# Designing a minibinder against an archaeal DUF4258 domain-containing protein

Target sequence: MKIIFTEHAEKQIRERKIEKRLIEETIKYADKTRKAGKNKYYVCKKVNGFSIEVVYIRENYIKVITVYPV

Starting binder sequence: MFSYEIRDFEYIRREFRRNGASRRDIAEVESALRELRAYERAGRFSRRQRRRILREFRRLLVELQELLLRLEEARRAQ

Folding the sequences together gives this model.
Amino acid sequence: MKIIFTEHAEKQIRERKIEKRLIEETIKYADKTRKAGKNKYYVCKKVNGFSIEVVYIRENYIKVITVYPV
Amino acid sequence: MFSYEIRDFEYIRREFRRNGASRRDIAEVESALRELRAYERAGRFSRRQRRRILREFRRLLVELQELLLRLEEARRAQ
């Protein structure tokens, strides 16, 4: 499954110094998953004392729209 | 501290203007910014209050980002 990032997500990743590899791990091995609507997912994973949340849309691929620390 | 969220809404406002968002949608972003900036100035929140505020504004932020994606797609199709 291919994962792509919107321009806004790319900006967030740079500004917040979050590695794309960590985002991909969060999608694959989430501690918590919540589905919102038909194809939107909120996934969360705790890493080294902090957590991130990734919001993505699933179509034929995964489109990451937002990432933030929680 | 809400600085990331404030910057995110500022970005969306800029992109809404660039992509021809309605006046109503731009006003919604401006209202969110005013509210978040007011919270930032007040600066007196428990961790629980801060989490609740962040959750609410982050939910709105995601909805506005989806709208921005649709606006960008519509503009490219013209």
């Amino acid at each position: 499954m291919k994962i792509i990032f919107t321009e806004h997500a790319e900006k967030q990743i740079r500004e917040r110094k979050i590695e794309k590899r960590l985002i991909e791990e969060t999608i694959k091995y989430a501690d918590k998953t919540r589905k919102a609507g038909k194809n939107k997912y909120y996934v969360c994973k705790k890493v080294n004392g902090f957590s991130i949340e990734v919001v993505y849309i699933r179509e034929n691929y995964i489109k990451v729209i937002t990432v933030y620390p929680v | 501290m809400f600085s990331y969220e404030i910057r995110d809404f500022e970005y969306i406002r800029r992109e809404f203007r660039r992509n021809g968002a309605s006046r109503r949608d731009i006003a919604e972003v401006e209202s969110a910014l005013r509210e978040l900036r007011a919270y930032e100035r007040a600066g007196r929140f428990s961790r629980r209050q801060r989490r609740r505020i962040l959750r609410e504004f982050r939910r709105l932020l995601v909805e506005l980002q989806e709208l921005l994606l649709r606006l960008e797609e519509a503009r490219r199709a013209q």

The site on this DUF4258 domain-containing protein has a polar helical part, including His8, Lys11, Gln12, Glu15 and Arg16. Beside it, strands present Val55, Ile57, Ile65, Thr66, Tyr68 and Pro69, with charged Lys40, Glu59 and Lys63 nearby. The 78-residue binder meets the site with helices 1 and 3.

Every structure and outcome here is computed, with nothing measured in a lab. Each round mutates the best design so far and is compared with it.

## Helix 1 and its neighbours on helix 3

Round 1. What do Y4E and D8N, both on helix 1, do to the starting design?

Result: Predicted binding is weaker, and the pair is dropped. Originally, binder Tyr4 rests against target Arg16, while binder Asp8 forms a salt bridge with that arginine and hydrogen bonds with target His8 and Gln12. The variant cannot be placed reliably, so its contacts are unknown. Losing either the ring or the charge at position 8 could matter.

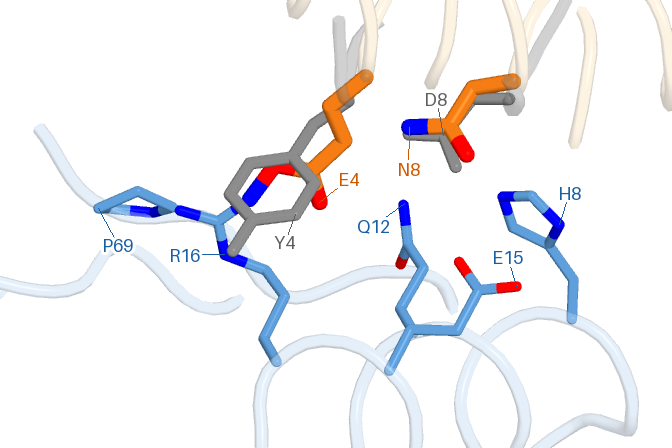
Y4E and D8N near target His8, Gln12 and Arg16, with old side chains gray, new ones orange and target residues blue. The close-ups each come from a single predicted structure, whose polar contacts are dashed; a bond that most other predictions lack is treated as absent in the text.

Round 2. How does Y4K fare with R58F on helix 3?

Result: The pair weakens predicted binding and is discarded. Binder Arg58 lies against target Tyr68 and hydrogen bonds to the backbone of target Pro69. A phenylalanine side chain cannot make that bond, and binder Lys4 might repel target Arg16, but there is no dependable complex to confirm either explanation.

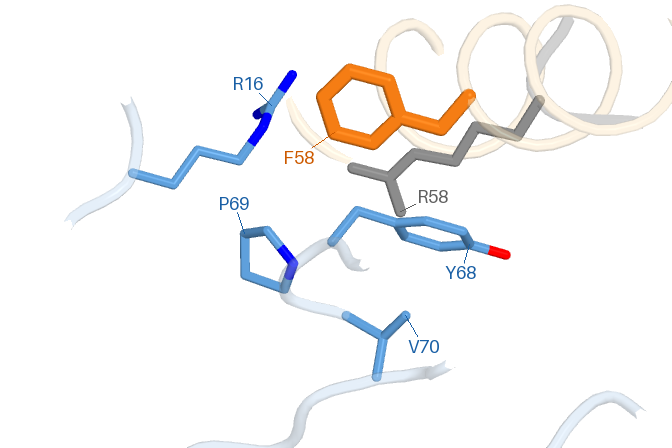
R58F with target Arg16, Tyr68, Pro69 and Val70.

Round 3. What follows from Y4F with D8E?

Result: Predicted binding is weaker, so the starting design stays. Binder position 4 keeps its ring and position 8 its charge, yet the binder's placement becomes uncertain. The missing hydroxyl or the longer acid may disturb the fit around target Arg16.

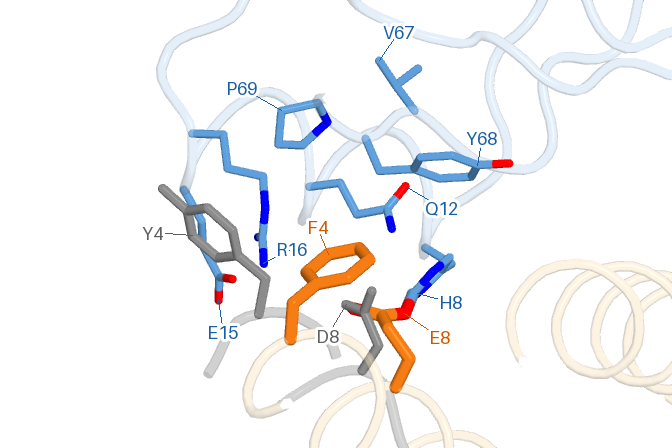
Y4F and D8E with target His8, Gln12, Arg16 and Tyr68.

Round 4. What if Y4F is paired with D8N?

Result: This variant also has weaker predicted binding and is set aside, with no trustworthy arrangement to inspect. Asparagine would relieve binder Asp8's possible repulsion from target Glu15, but it gives up the salt bridge to target Arg16, which may be a poor exchange.

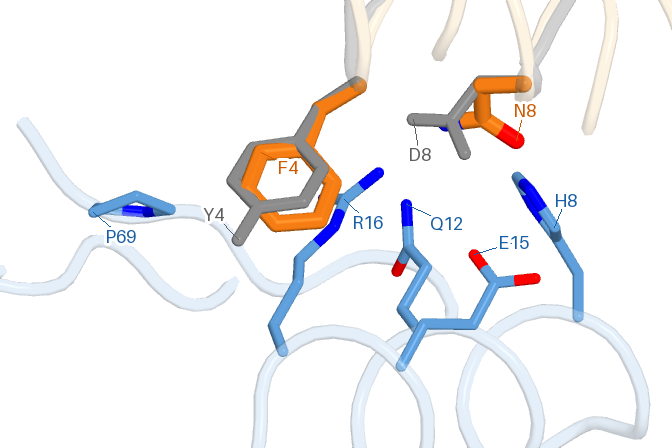
Y4F and D8N laid onto the earlier design's pose, beside target His8, Gln12, Glu15 and Arg16.

## Helix 3 and the area around target His8

Round 5. What happens with Q65E and E66R on helix 3?

Result: Binding is predicted to be weaker, and neither mutation is kept. Binder Gln65 hydrogen bonds to target His8 and Thr66, and binder Glu66 forms a salt bridge with target Lys40. The new contacts are unresolved, but arginine at 66 could turn that attraction into repulsion.

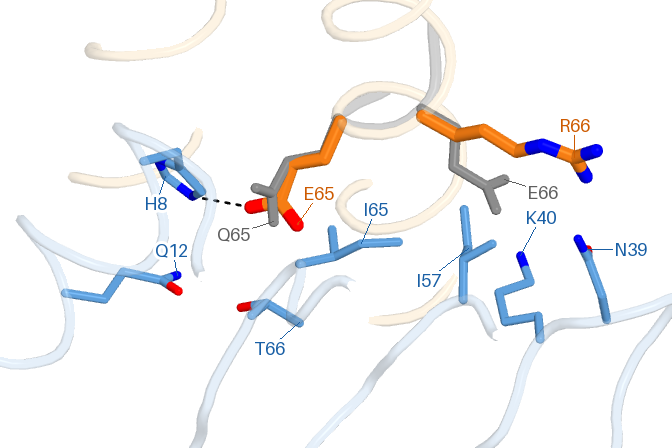
Q65E and E66R with target His8, Lys40, Ile57 and Thr66.

Round 6. How does the binder respond to D8E with L69Y?

Result: Predicted binding weakens, leaving the starting design in place. Binder Leu69, on helix 3, sits against target Thr6, where tyrosine may be too bulky. The longer acid at position 8 could also be responsible, and the modelled complex is too uncertain to separate them.

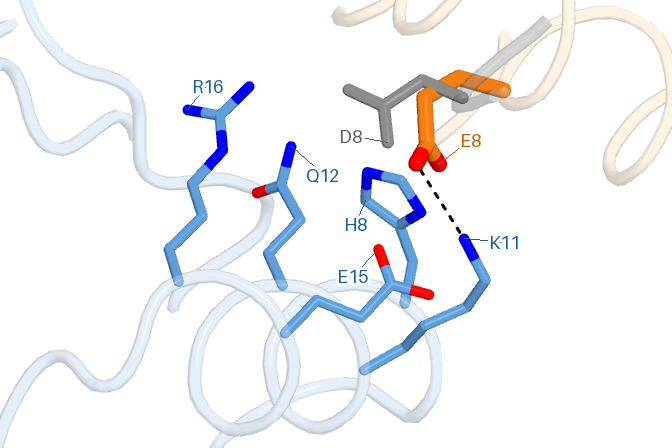
D8E with target His8, Lys11, Gln12, Glu15 and Arg16.

Round 7. What is the effect of D8N with Q65M?

Result: Weaker predicted binding rules out this pair. Methionine cannot replace binder Gln65's hydrogen bonds, and asparagine removes the charge facing target Arg16. With no reliable placement for the variant, the cause stays open.

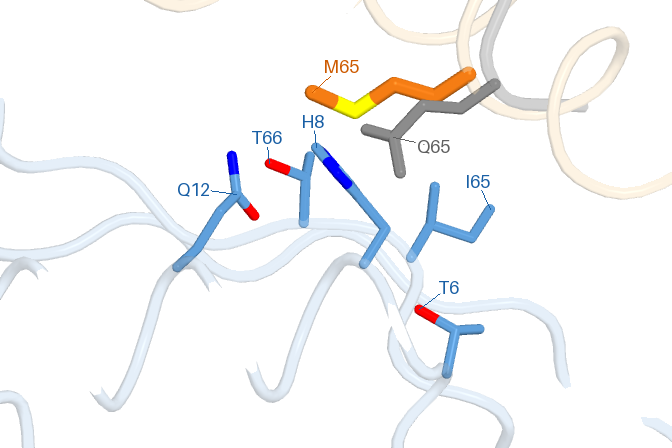
Q65M with target Thr6, His8, Gln12, Ile65 and Thr66.

Round 8. What does Q65A do alone?

Result: Predicted binding is far stronger, making this the best design so far. Binder Ala65 gives up the hydrogen bonds to target His8 and Thr66 and nestles against target Ile65. Binder Asp8 loses its hydrogen bond to His8 but now presses against target Gln12. Binder Ile12 reaches His8, and binder Arg70 gains a salt bridge to target Glu59.

A small side chain plausibly lets both helices settle better against the target. That would also fit the setbacks with the longer glutamate and methionine, although each came with another mutation. A modelled hydrogen bond is not always worth preserving.

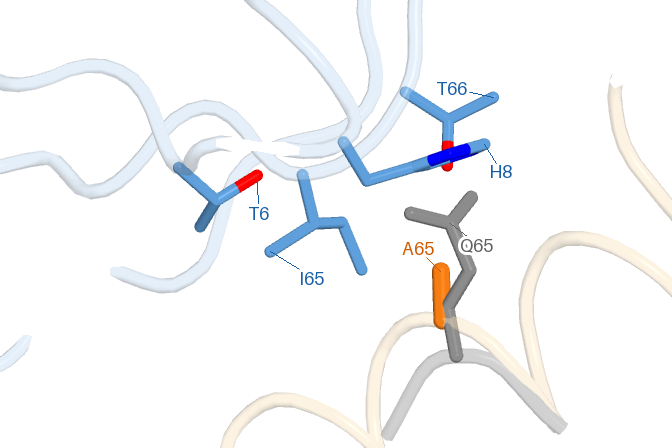
Q65A with target Thr6, His8, Ile65 and Thr66.

Round 9. With Ala65 in place, what does E56A on helix 3 change?

Result: It makes predicted binding weaker and is dropped. Neither side chain at binder position 56 touches the target consistently, yet the binder shifts. Binder Tyr4 leaves target Arg16, and binder Asp8 leaves target Gln12. New contacts appear, including a hydrogen bond from binder Tyr11 to target His8, but apparently do not compensate. The contacts do not explain the shift itself.

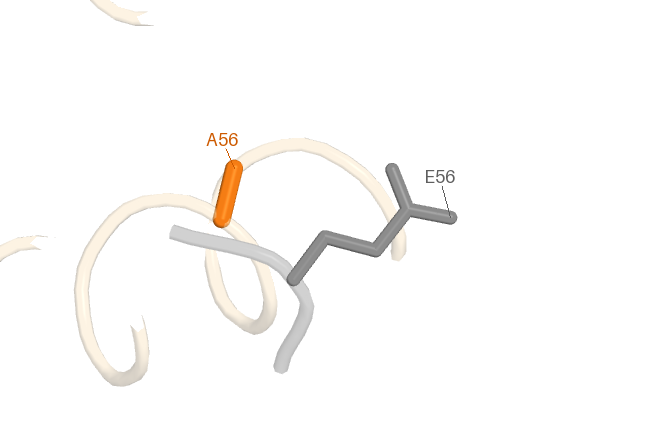
E56A, with no target residue close enough to be drawn.

## Contacts with target Arg16, Tyr68 and the lysines

Round 10. What comes of Y4R together with E73K on helix 3?

Result: Predicted binding is far weaker, and the pair is rejected. In the best design so far, binder Tyr4 lies against target Glu15 and Arg16. Binder Glu73 forms a salt bridge with target Lys63, though it is also near target Glu59. The variant has no clear docking position, perhaps because both mutations bring positive charge toward positive target residues.

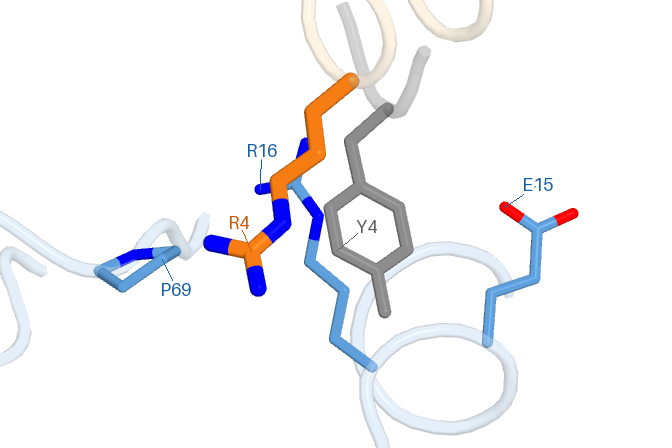
Y4R with target Glu15, Arg16 and Pro69.

Round 11. How about D8N with E73A?

Result: This pair is predicted to bind far more weakly and is not kept. It removes the binder acids that pair with target Arg16 and Lys63, and the complex becomes uncertain. Those attractions may outweigh any relief from the like charges of target Glu15 and Glu59.

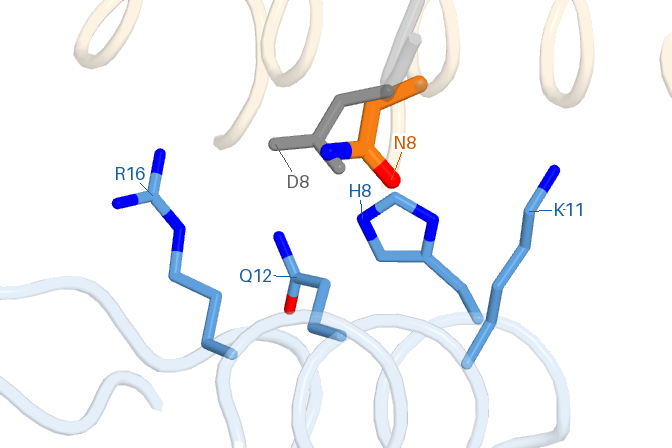
D8N with target His8, Lys11, Gln12 and Arg16.

Round 12. What do D8W and R58F do together?

Result: They leave predicted binding far weaker and are discarded. Tryptophan cannot reproduce binder Asp8's salt bridge, nor phenylalanine binder Arg58's hydrogen bond to target Pro69. No credible placement emerges, suggesting that aromatic bulk is a poor substitute at one or both positions.

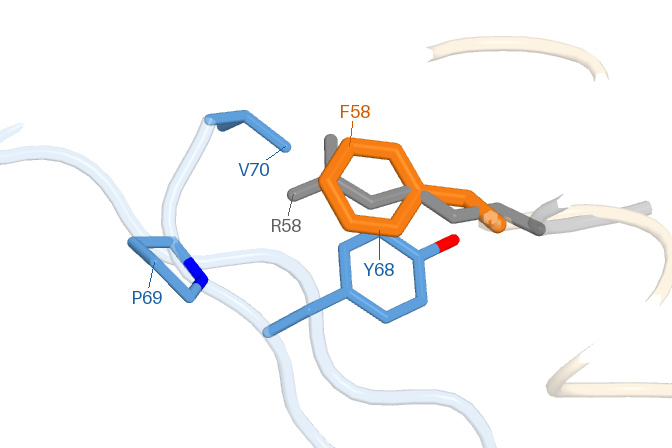
R58F with target Tyr68, Pro69 and Val70.

Round 13. What happens when Y4L joins E63D on helix 3?

Result: Predicted binding is stronger, and both mutations are carried forward with Q65A. Binder Leu4 still rests on target Arg16 but no longer on Glu15. Binder Asp63 forms a salt bridge with target Lys40, where Glu63 had no lasting contact, and binder Tyr11 gains contact with target Glu7. The shorter acid may position its charge better, or leucine may fit better; their contributions cannot be separated.

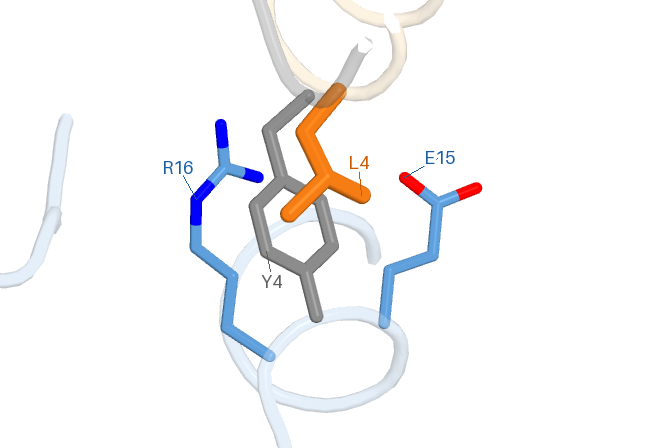
Y4L with target Glu15 and Arg16.

Round 14. What does E5Q on helix 1 do?

Result: Predicted binding weakens, so binder Glu5 stays. Both side chains only graze target Arg16, and the variant loses binder Asp8's packing against target Gln12. The negative charge may help at a distance, though such faint contact explains little.

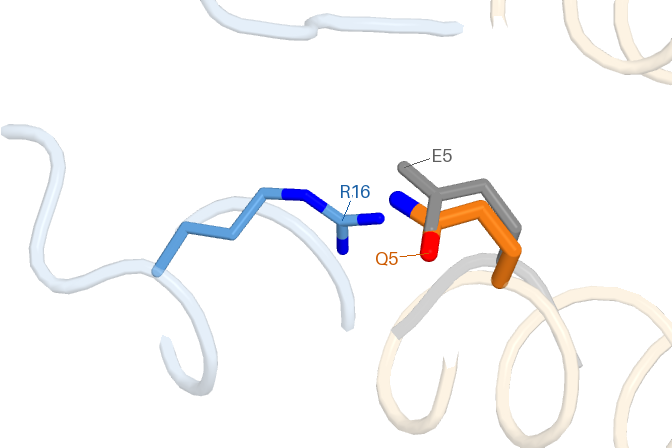
E5Q with target Arg16.

## The target's strands and their surroundings

Round 15. How do L61I and E66I on helix 3 fare?

Result: They strengthen predicted binding and become part of the best design so far. Binder position 61 only brushes the target before and after. Binder Ile66 gives up the salt bridge to target Lys40, keeps contact with target Ile57 and adds target Ile65. A branched, nonpolar side chain plausibly suits this patch, especially with binder Asp63 already pairing with Lys40, but neither mutation is tested alone.

Helix 1 adjusts too: binder Leu4 reaches target Pro69, binder Glu5 meets target Tyr68, and binder Arg7 gains a backbone hydrogen bond with target Lys11. Binder Asp8, Tyr11 and Val62 lose packing against target His8, Glu7 and Lys40, respectively.

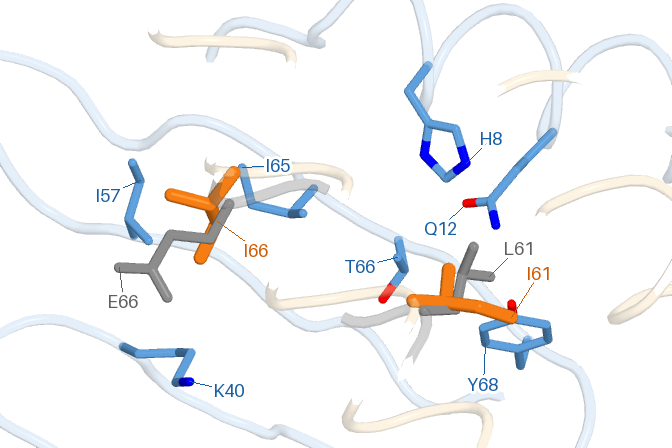
L61I and E66I with target His8, Lys40, Ile57, Ile65 and Tyr68.

Round 16. What follows from I12Q on helix 1 with R70L on helix 3?

Result: Predicted binding is far weaker, and neither is kept. Binder Gln12 maintains contact with target His8 and adds a hydrogen bond, while binder Leu70 loses the salt bridge to target Glu59 and finds no steady partner. Binder Leu4 gains a backbone hydrogen bond with target Arg16, but binder Glu5 and Asp8 lose packing against target Tyr68 and Gln12. The lost salt bridge or the disturbed packing could outweigh the new bonds.

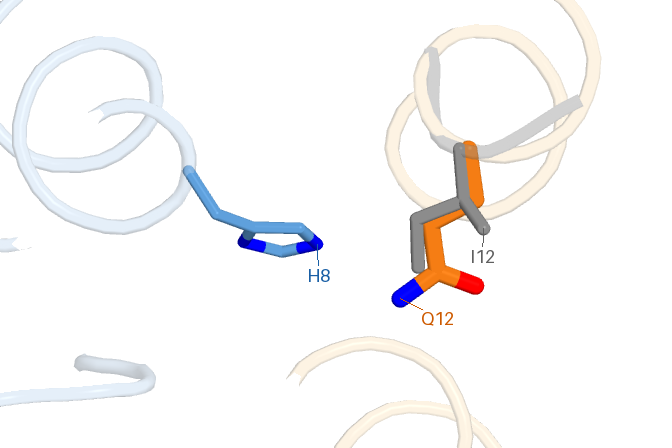
I12Q with target His8.

## The whole interface

The best design overall comes from round 15 and carries Y4L, L61I, E63D, Q65A and E66I. Its predicted binding is far stronger than the starting design's, and its interface is modelled with confidence.

Final binder sequence: MFSLEIRDFEYIRREFRRNGASRRDIAEVESALRELRAYERAGRFSRRQRRRILREFRRLIVDLAILLLRLEEARRAQ

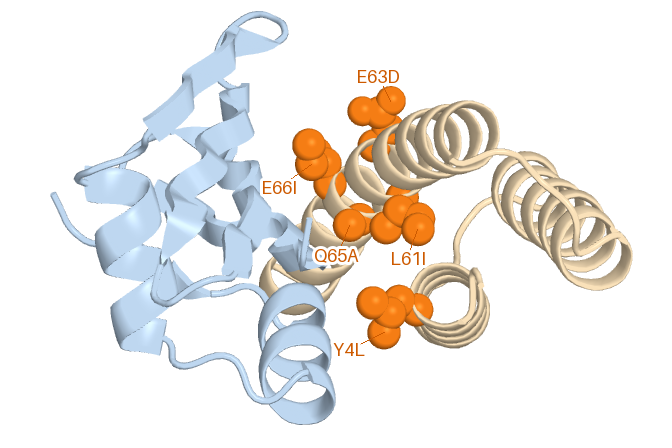
The final complex, with the target pale blue, the binder pale orange and side chains that differ from the start as orange spheres.

On binder helix 3, the predictions favor a nonpolar centre. The clearest preference is for small alanine at 65, which ends up against target His8. Binder Val62 covers target Val55 and Thr66, binder Ile66 covers target Ile57 and Ile65, and binder Leu69 meets target Thr6. Around this centre, binder Asp63, Arg70 and Glu73 pair with target Lys40, Glu59 and Lys63, respectively, while binder Arg58 bonds to the backbone of target Pro69.

On helix 1, they favor keeping aspartate at 8, which in the final model forms salt bridges with target Lys11 and Arg16 and hydrogen bonds with target Gln12 and Tyr68. Around it, binder Leu4 lies against target Arg16 and Pro69, and binder Tyr11 and Ile12 against target His8.

The predictions disfavor long side chains at binder position 65, positive charge at 4, and the replacements tried at 8, 12, 58, 69, 70 and 73, although most of this evidence comes from paired mutations. They also favor keeping glutamate at 5 and 56, so a residue with little direct contact is not necessarily free to change.